The target is a heavy metal transport/detoxification protein from Gammaproteobacteria, or possibly one domain of it. Its binding site took in a loop bearing Asn9, Gln11 and Cys12, the helix that follows, from Gly13 to Lys21, and a second helical stretch, from Arg56 to Leu60, running into a loop at Gly61, Phe62 and Pro63. All structures and outcomes here were computed, and none was measured in an assay.

Target sequence: MTLTFDVQNIQCGGCAASIRKGLSEDSRVQDVSVDIEQGRVSVEASEDIRAELAARLTQLGFPEKPAA

Starting binder, a 91-residue minibinder: SRRRRILEGIRLAMGPFFDYVIEQLERRGDRRLLRKARRARRRFFRLVERGVDLADRAFELLLETFRGDPELYREALGGRIVVRNIIRRNQ

Backbone model:
């Protein structure tokens, strides 16, 4: 299933690398895609782990954008 | 503790960040800047492990290391924003 996060602070390739590695440590994560320009992270996961991944993104310094 | 949470966040974000930067330098074959980047990584973590309040100084030194390389300079600026966010959110 695809989980999508619009996050703050993605500015560069190193940021994208941090996100990819940090989220991929969970064995339920099968793929991580980062769109730097849109500030969007897309995760292919075997389970609905949205809350856990959102908390992980905050820990990594990429908290979700406030809801509009 | 708050310091441990901040340091853990910095390690989780900046470990792969530096791996990416070093990988880019390896692909370029820029041996001189690669050696500087490896030393800067070691110094960066030594500083933040001494005190998370030293993160801004660590980034000052990192930005100086990449001063002549606009791409990597932008990378370091991006990393600084992330680390400042980690610190601010765990104050």

The binder met the site with helices 1 and 4. Each step mutated the parent, meaning the best design up to then, and was judged against it.

The first step was Pro16Asp, in helix 1, where the proline packed against the target's Ser18 and Lys21. The predicted effect was strongly negative, and no reliable complex emerged. Aspartate might have paired with the lysine, but the ring's compact shape or its hold on the backbone apparently mattered more.

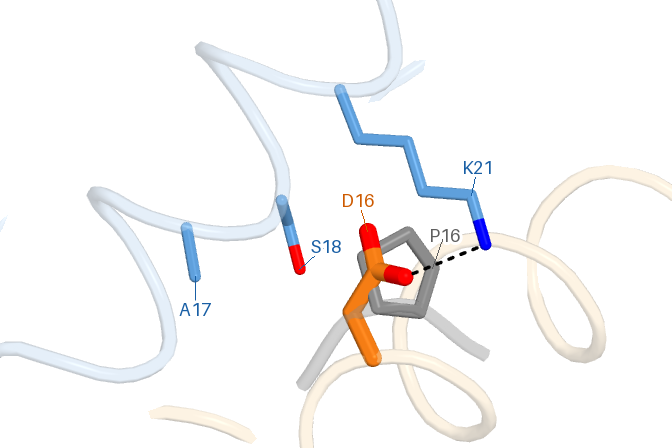
Pro16Asp beside the target's Ala17, Ser18 and Lys21, with the old side chain gray, the new one orange and target residues blue. These views use one predicted model apiece and draw its polar contacts as dashes; only those that persist from model to model count as bonds in the text.

Ala13Trp and Tyr20Ser came together in helix 1. The alanine made a backbone hydrogen bond to the target's Ser18, and the tyrosine lay against its Gly13, Gly14 and Ala17. The pair was predicted to impair binding severely. With no trustworthy pose, the loss could not be divided between adding one ring and removing another.

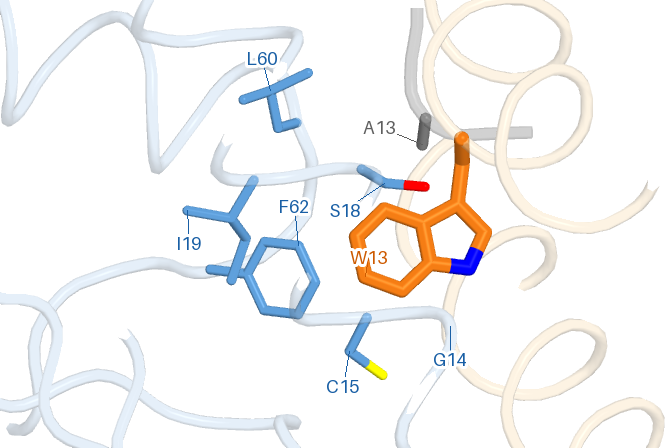
Ala13Trp near the target's Cys15, Ser18, Leu60 and Phe62.

In helix 4, Asn85Lys and Arg89Ile replaced two residues that both touched the target's Pro63. This was computed to be highly unfavorable. The binder had no dependable placement, and either mutation could have been responsible.

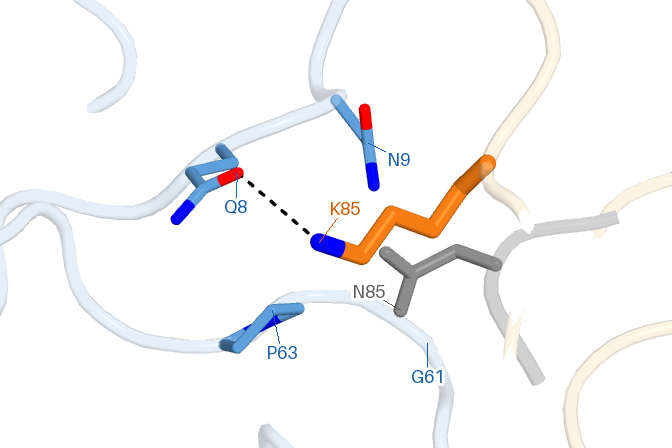
Asn85Lys near the target's Asn9, Gly61 and Pro63.

Glu75Arg reversed the charge of a helix 4 residue that packed on the target's Cys12 and Gly13 and hydrogen-bonded to the backbone of Gly13 and Gly14. It was expected to reduce affinity sharply, and the docking became uncertain. Backbone NH groups at the start of a helix welcome a carboxylate, whereas arginine, itself a donor, probably suited them poorly.

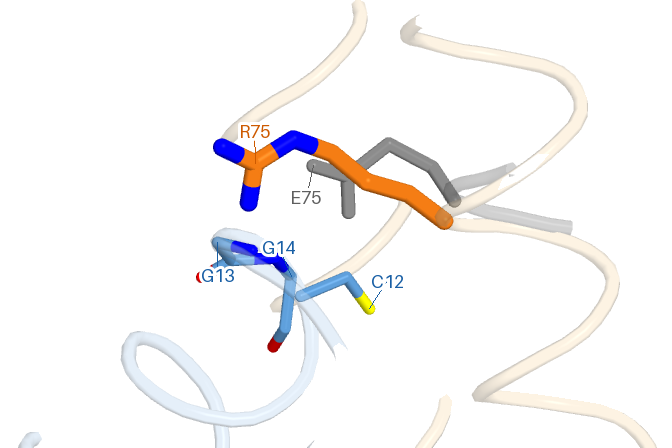
Glu75Arg, overlaid on the parent's pose, with the target's Cys12, Gly13 and Gly14.

Ala13Arg altered the small residue whose backbone bonded to the target's Ser18. The predicted effect was very negative, leaving no credible pose. A charged group may have been hard to accommodate near the target's nonpolar Leu60 and Phe62.

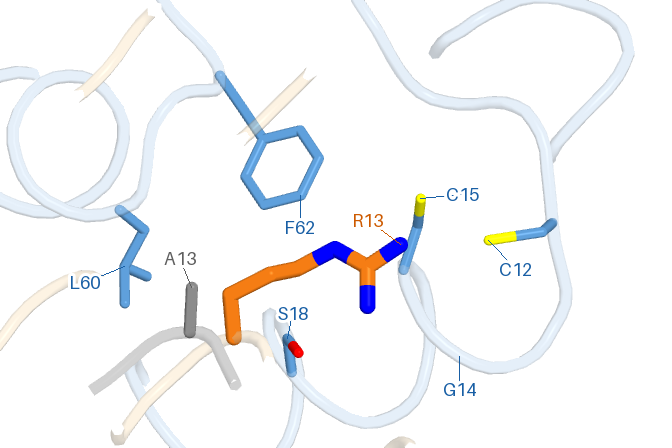
Ala13Arg among the target's Cys15, Ser18, Leu60 and Phe62.

Ala13Phe changed the same alanine, with its single backbone bond to the target. It was predicted to improve binding and became the parent. The phenylalanine kept that bond and packed on the target's Cys15, Ser18 and Phe62, while the binder's Phe17 gained a backbone hydrogen bond to Ser18. The ring probably filled space that alanine had left empty.

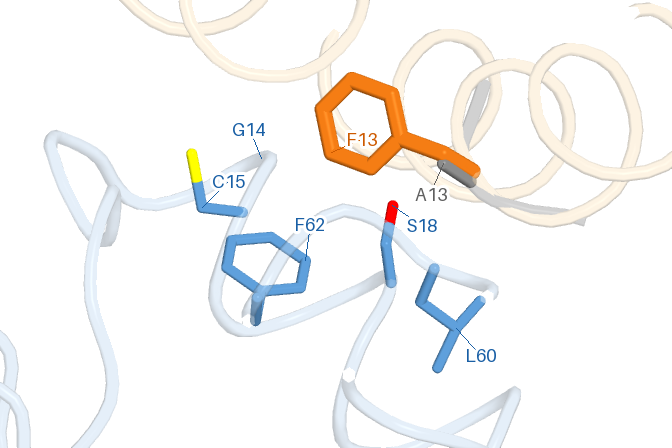
Ala13Phe among the target's Cys15, Ser18, Leu60 and Phe62.

Next came Tyr20Gln with Arg89Phe. The tyrosine covered the target's Gly13, Gly14 and Ala17, and the arginine now touched both Thr58 and Pro63. Together they were computed to be strongly unfavorable. Glutamine reached only Ala17, and phenylalanine only Pro63. The binder's Glu75 also lost its packing on the target's Gly13, and Ile81 its contact with Gln11, suggesting a wider loosening attributable to neither mutation alone.

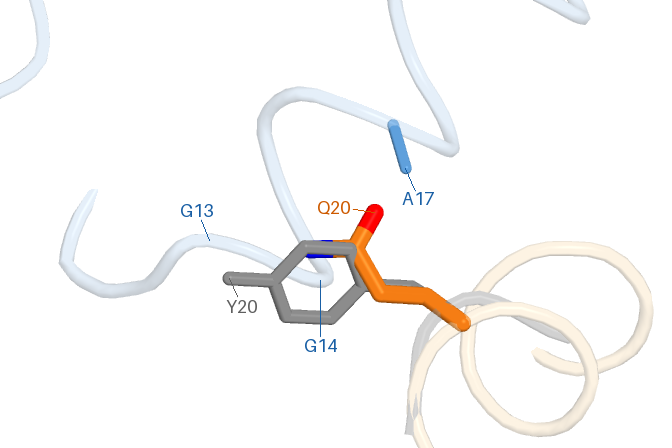
Tyr20Gln opposite the target's Gly13, Gly14 and Ala17.

Tyr20Ser, now by itself, removed the ring from those same three target residues. It was expected to reduce affinity greatly, and no convincing complex was found. Glycines expose a flat patch of backbone that a ring can lie on, and serine was presumably too short to cover it.

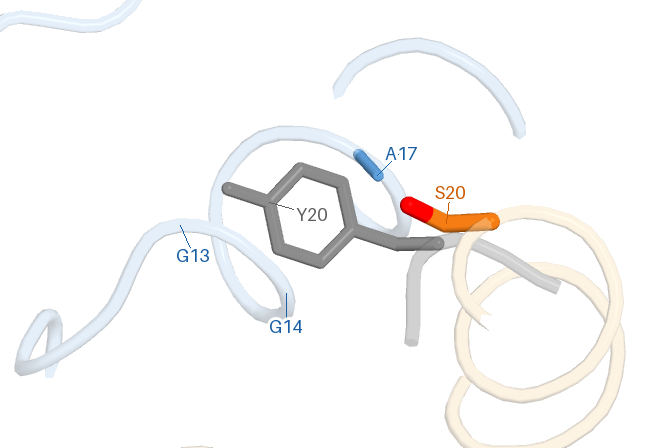
Tyr20Ser opposite the target's Gly13, Gly14 and Ala17.

Glu75Val and Asn85Thr changed both the glutamate bonded to the target's Gly13 and Gly14 and the asparagine resting on its Pro63. The predicted effect was strongly positive, and both passed into the parent. Threonine hydrogen-bonded to the target's Asn9 and packed on Gly61 and Pro63. Valine kept only the Cys12 contact, and the binder's Phe13 no longer touched the target's Cys15. The contacts pointed to threonine as the source of the gain, though this step alone could not establish that.

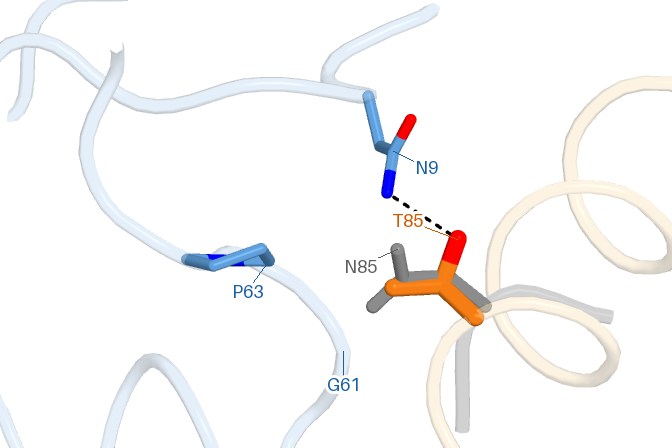
Asn85Thr with the target's Asn9, Gly61 and Pro63.

Leu12Met and Phe13Gly altered neighbors in helix 1, the leucine touching the target's Gln59 and the phenylalanine its Ser18 and Phe62. They were predicted to impair binding substantially. Methionine added a contact with the target's Arg56, but glycine retained only the backbone bond to Ser18, and the binder's Phe17 lost its own. Removing the ring was the likelier cause, although the two were not separated.

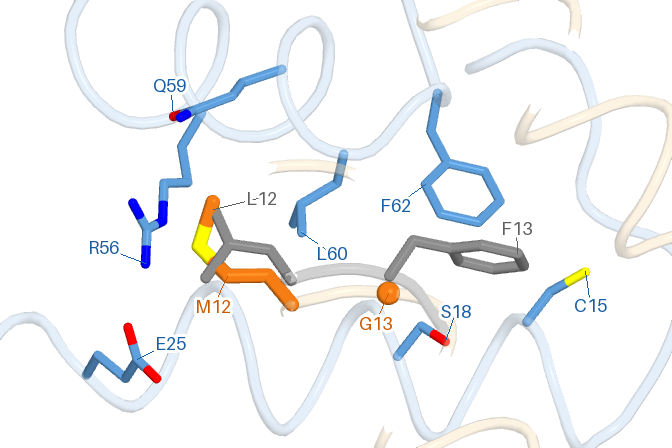
Leu12Met and Phe13Gly with the target's Ser18, Arg56, Gln59 and Phe62.

Phe17Ala trimmed a helix 1 residue that packed on the target's Gly14 and made a backbone bond to Ser18. It was computed to be very unfavorable. The bond survived but the packing did not, implying that the ring's cover of the glycine mattered.

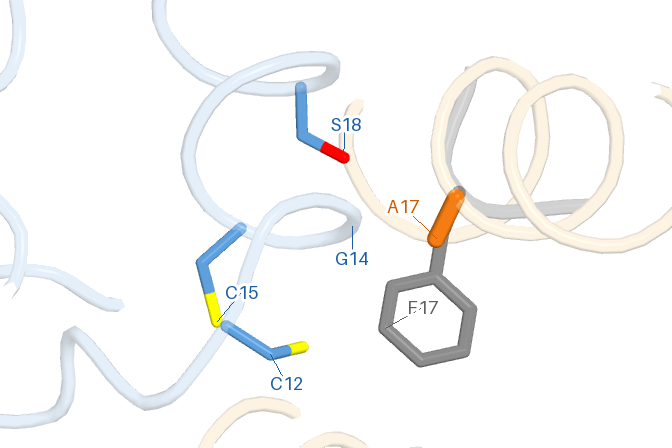
Phe17Ala near the target's Gly14, Cys15 and Ser18.

Ile86Leu exchanged one isomer for another in helix 4, where isoleucine sat against the target's Leu60 and Gly61. The change was expected to reduce affinity markedly. Leucine touched the same two residues, though the binder's Thr85 lost contact with Gly61. The altered branching may have disturbed a close fit, but the contacts hardly explained so large a loss.

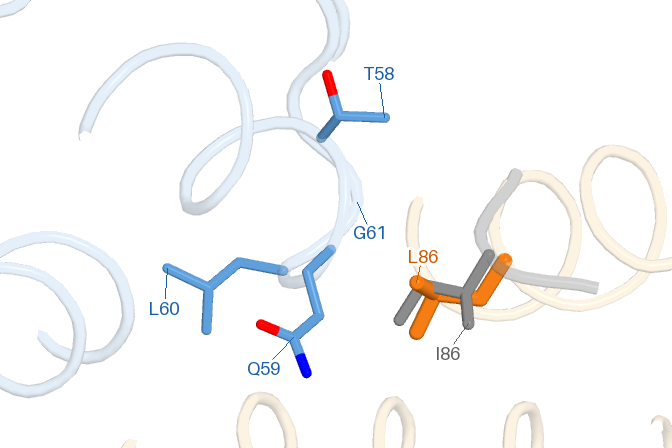
Ile86Leu against the target's Gln59, Leu60 and Gly61.

Tyr20Glu was paired with Ile86Phe. In this parent the tyrosine lay on the target's Gly13 and Gly14, and the isoleucine on Leu60 and Gly61. The predicted effect was heavily negative, with no reliable pose. Losing the flat ring, crowding helix 4, or both could have accounted for it.

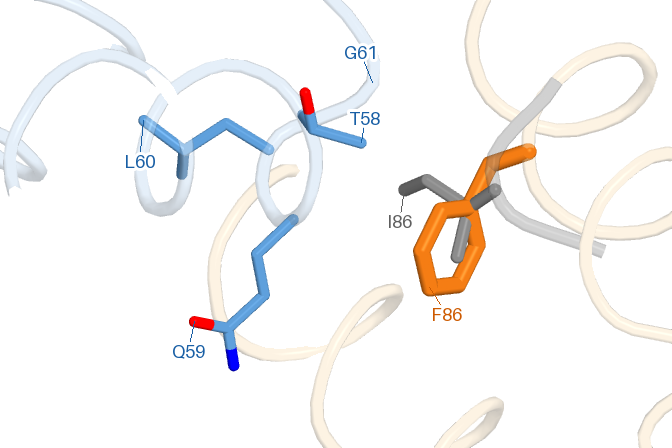
Ile86Phe against the target's Gln59, Leu60 and Gly61.

Tyr20Ala put a small, helix-friendly residue in place of the ring over the target's two glycines. It was predicted to impair binding badly. Alanine only grazed the target's Ala17, so, as with serine, the likely problem was an uncovered glycine patch.

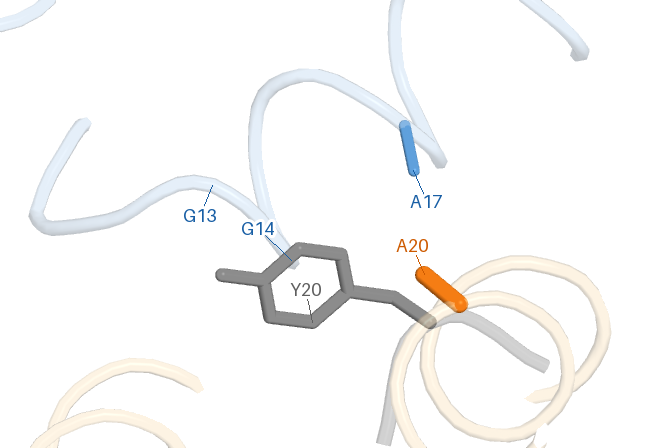
Tyr20Ala opposite the target's Gly13, Gly14 and Ala17.

Val75Glu returned the original residue to a position where valine touched only the target's Cys12. This was computed to be favorable and was carried forward. Glutamate again packed on Cys12 and Gly13 and bonded to the backbone of Gly13 and Gly14, probably capping that helix. The reversion also isolated Asn85Thr as the source of the earlier pair's predicted gain, with valine tolerated at a cost.

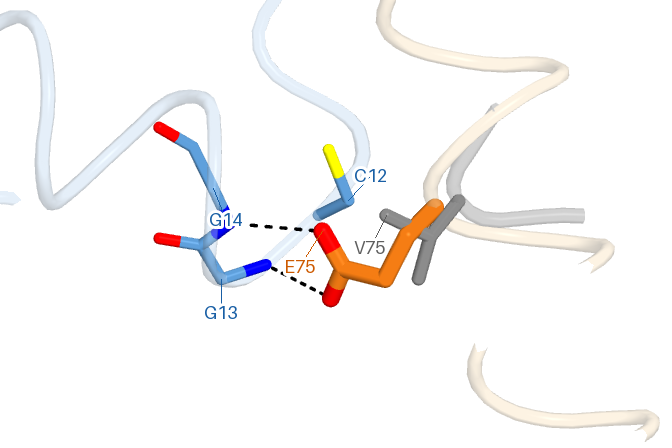
Val75Glu with the target's Cys12, Gly13 and Gly14.

Pro16Phe placed an aromatic ring where proline met the target's Ser18 and Lys21. It was expected to reduce affinity steeply, and no pose could be trusted. Since aspartate had fared similarly, the position seemed to depend on proline's particular shape or rigidity.

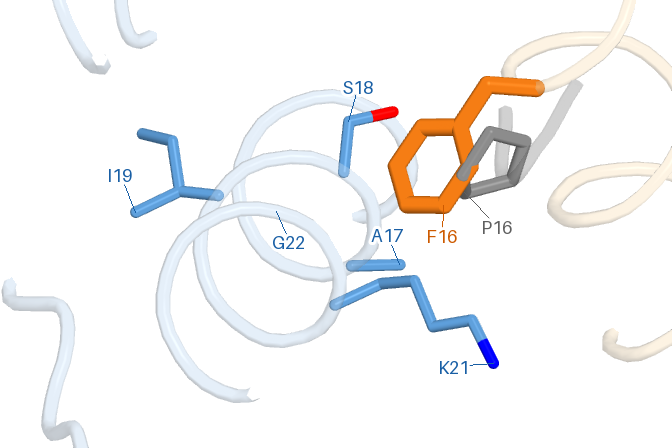
Pro16Phe, overlaid on the parent's pose, near the target's Ala17, Ser18 and Lys21.

Phe13Met substituted a flexible nonpolar chain for the ring packed on the target's Ser18 and Phe62. The predicted effect was strongly negative, and the complex was no longer well defined. Hydrophobicity alone was apparently insufficient, and the ring's shape may have counted, though it was unclear why methionine disrupted a pose that alanine had supported.

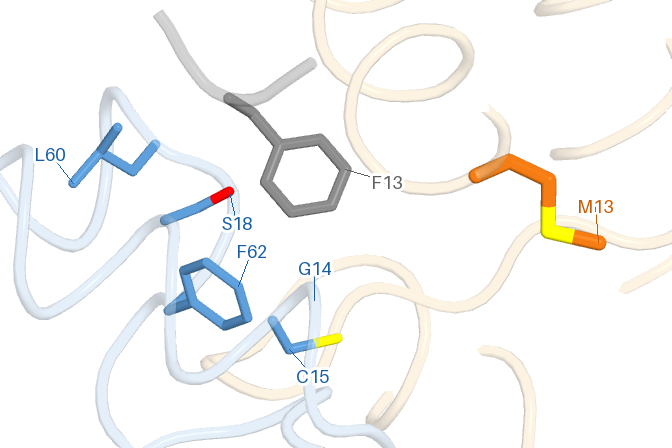
Phe13Met, overlaid on the parent's pose, near the target's Ser18, Leu60 and Phe62.

The best design overall was the one produced by Val75Glu, which differed from the start only by Ala13Phe and Asn85Thr. It was predicted to bind far better than the starting binder, with a confidently modelled interface.

Final binder: SRRRRILEGIRLFMGPFFDYVIEQLERRGDRRLLRKARRARRRFFRLVERGVDLADRAFELLLETFRGDPELYREALGGRIVVRTIIRRNQ

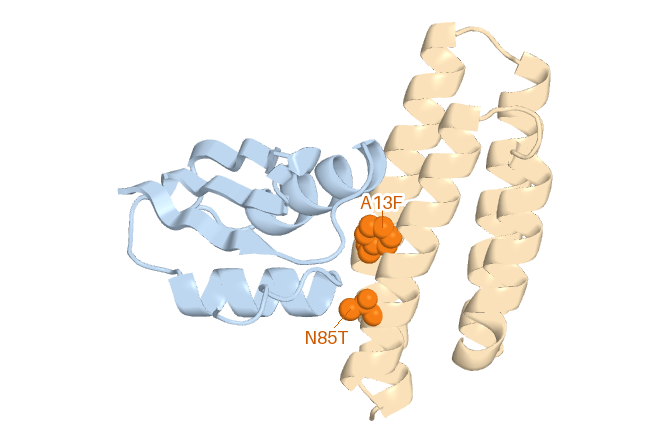
The final complex, with the target pale blue, the binder pale orange and the side chains that differ from the start as orange spheres.

The predictions favored three aromatic residues on the binder's helix 1: Phe13 against the target's Ser18 and Phe62, Phe17 over Gly14, and Tyr20 across Gly13, Gly14 and Ala17. They also favored keeping the binder's Pro16 beside the target's Ser18 and Lys21. On helix 4 they favored Glu75 to accept hydrogen bonds from the target's glycine backbone, Thr85 to bond with Asn9 while packing on Gly61 and Pro63, and the β-branched Ile86 against Leu60 and Gly61. The binder's Leu12, Ile81, Val82 and Arg89 completed the interface but were never varied singly. The changes to avoid, by these predictions, were shrinking the rings over the glycines, replacing the proline, putting arginine at binder positions 13 or 75, and assuming that similar nonpolar residues, such as methionine for Phe13 or leucine for Ile86, would be interchangeable.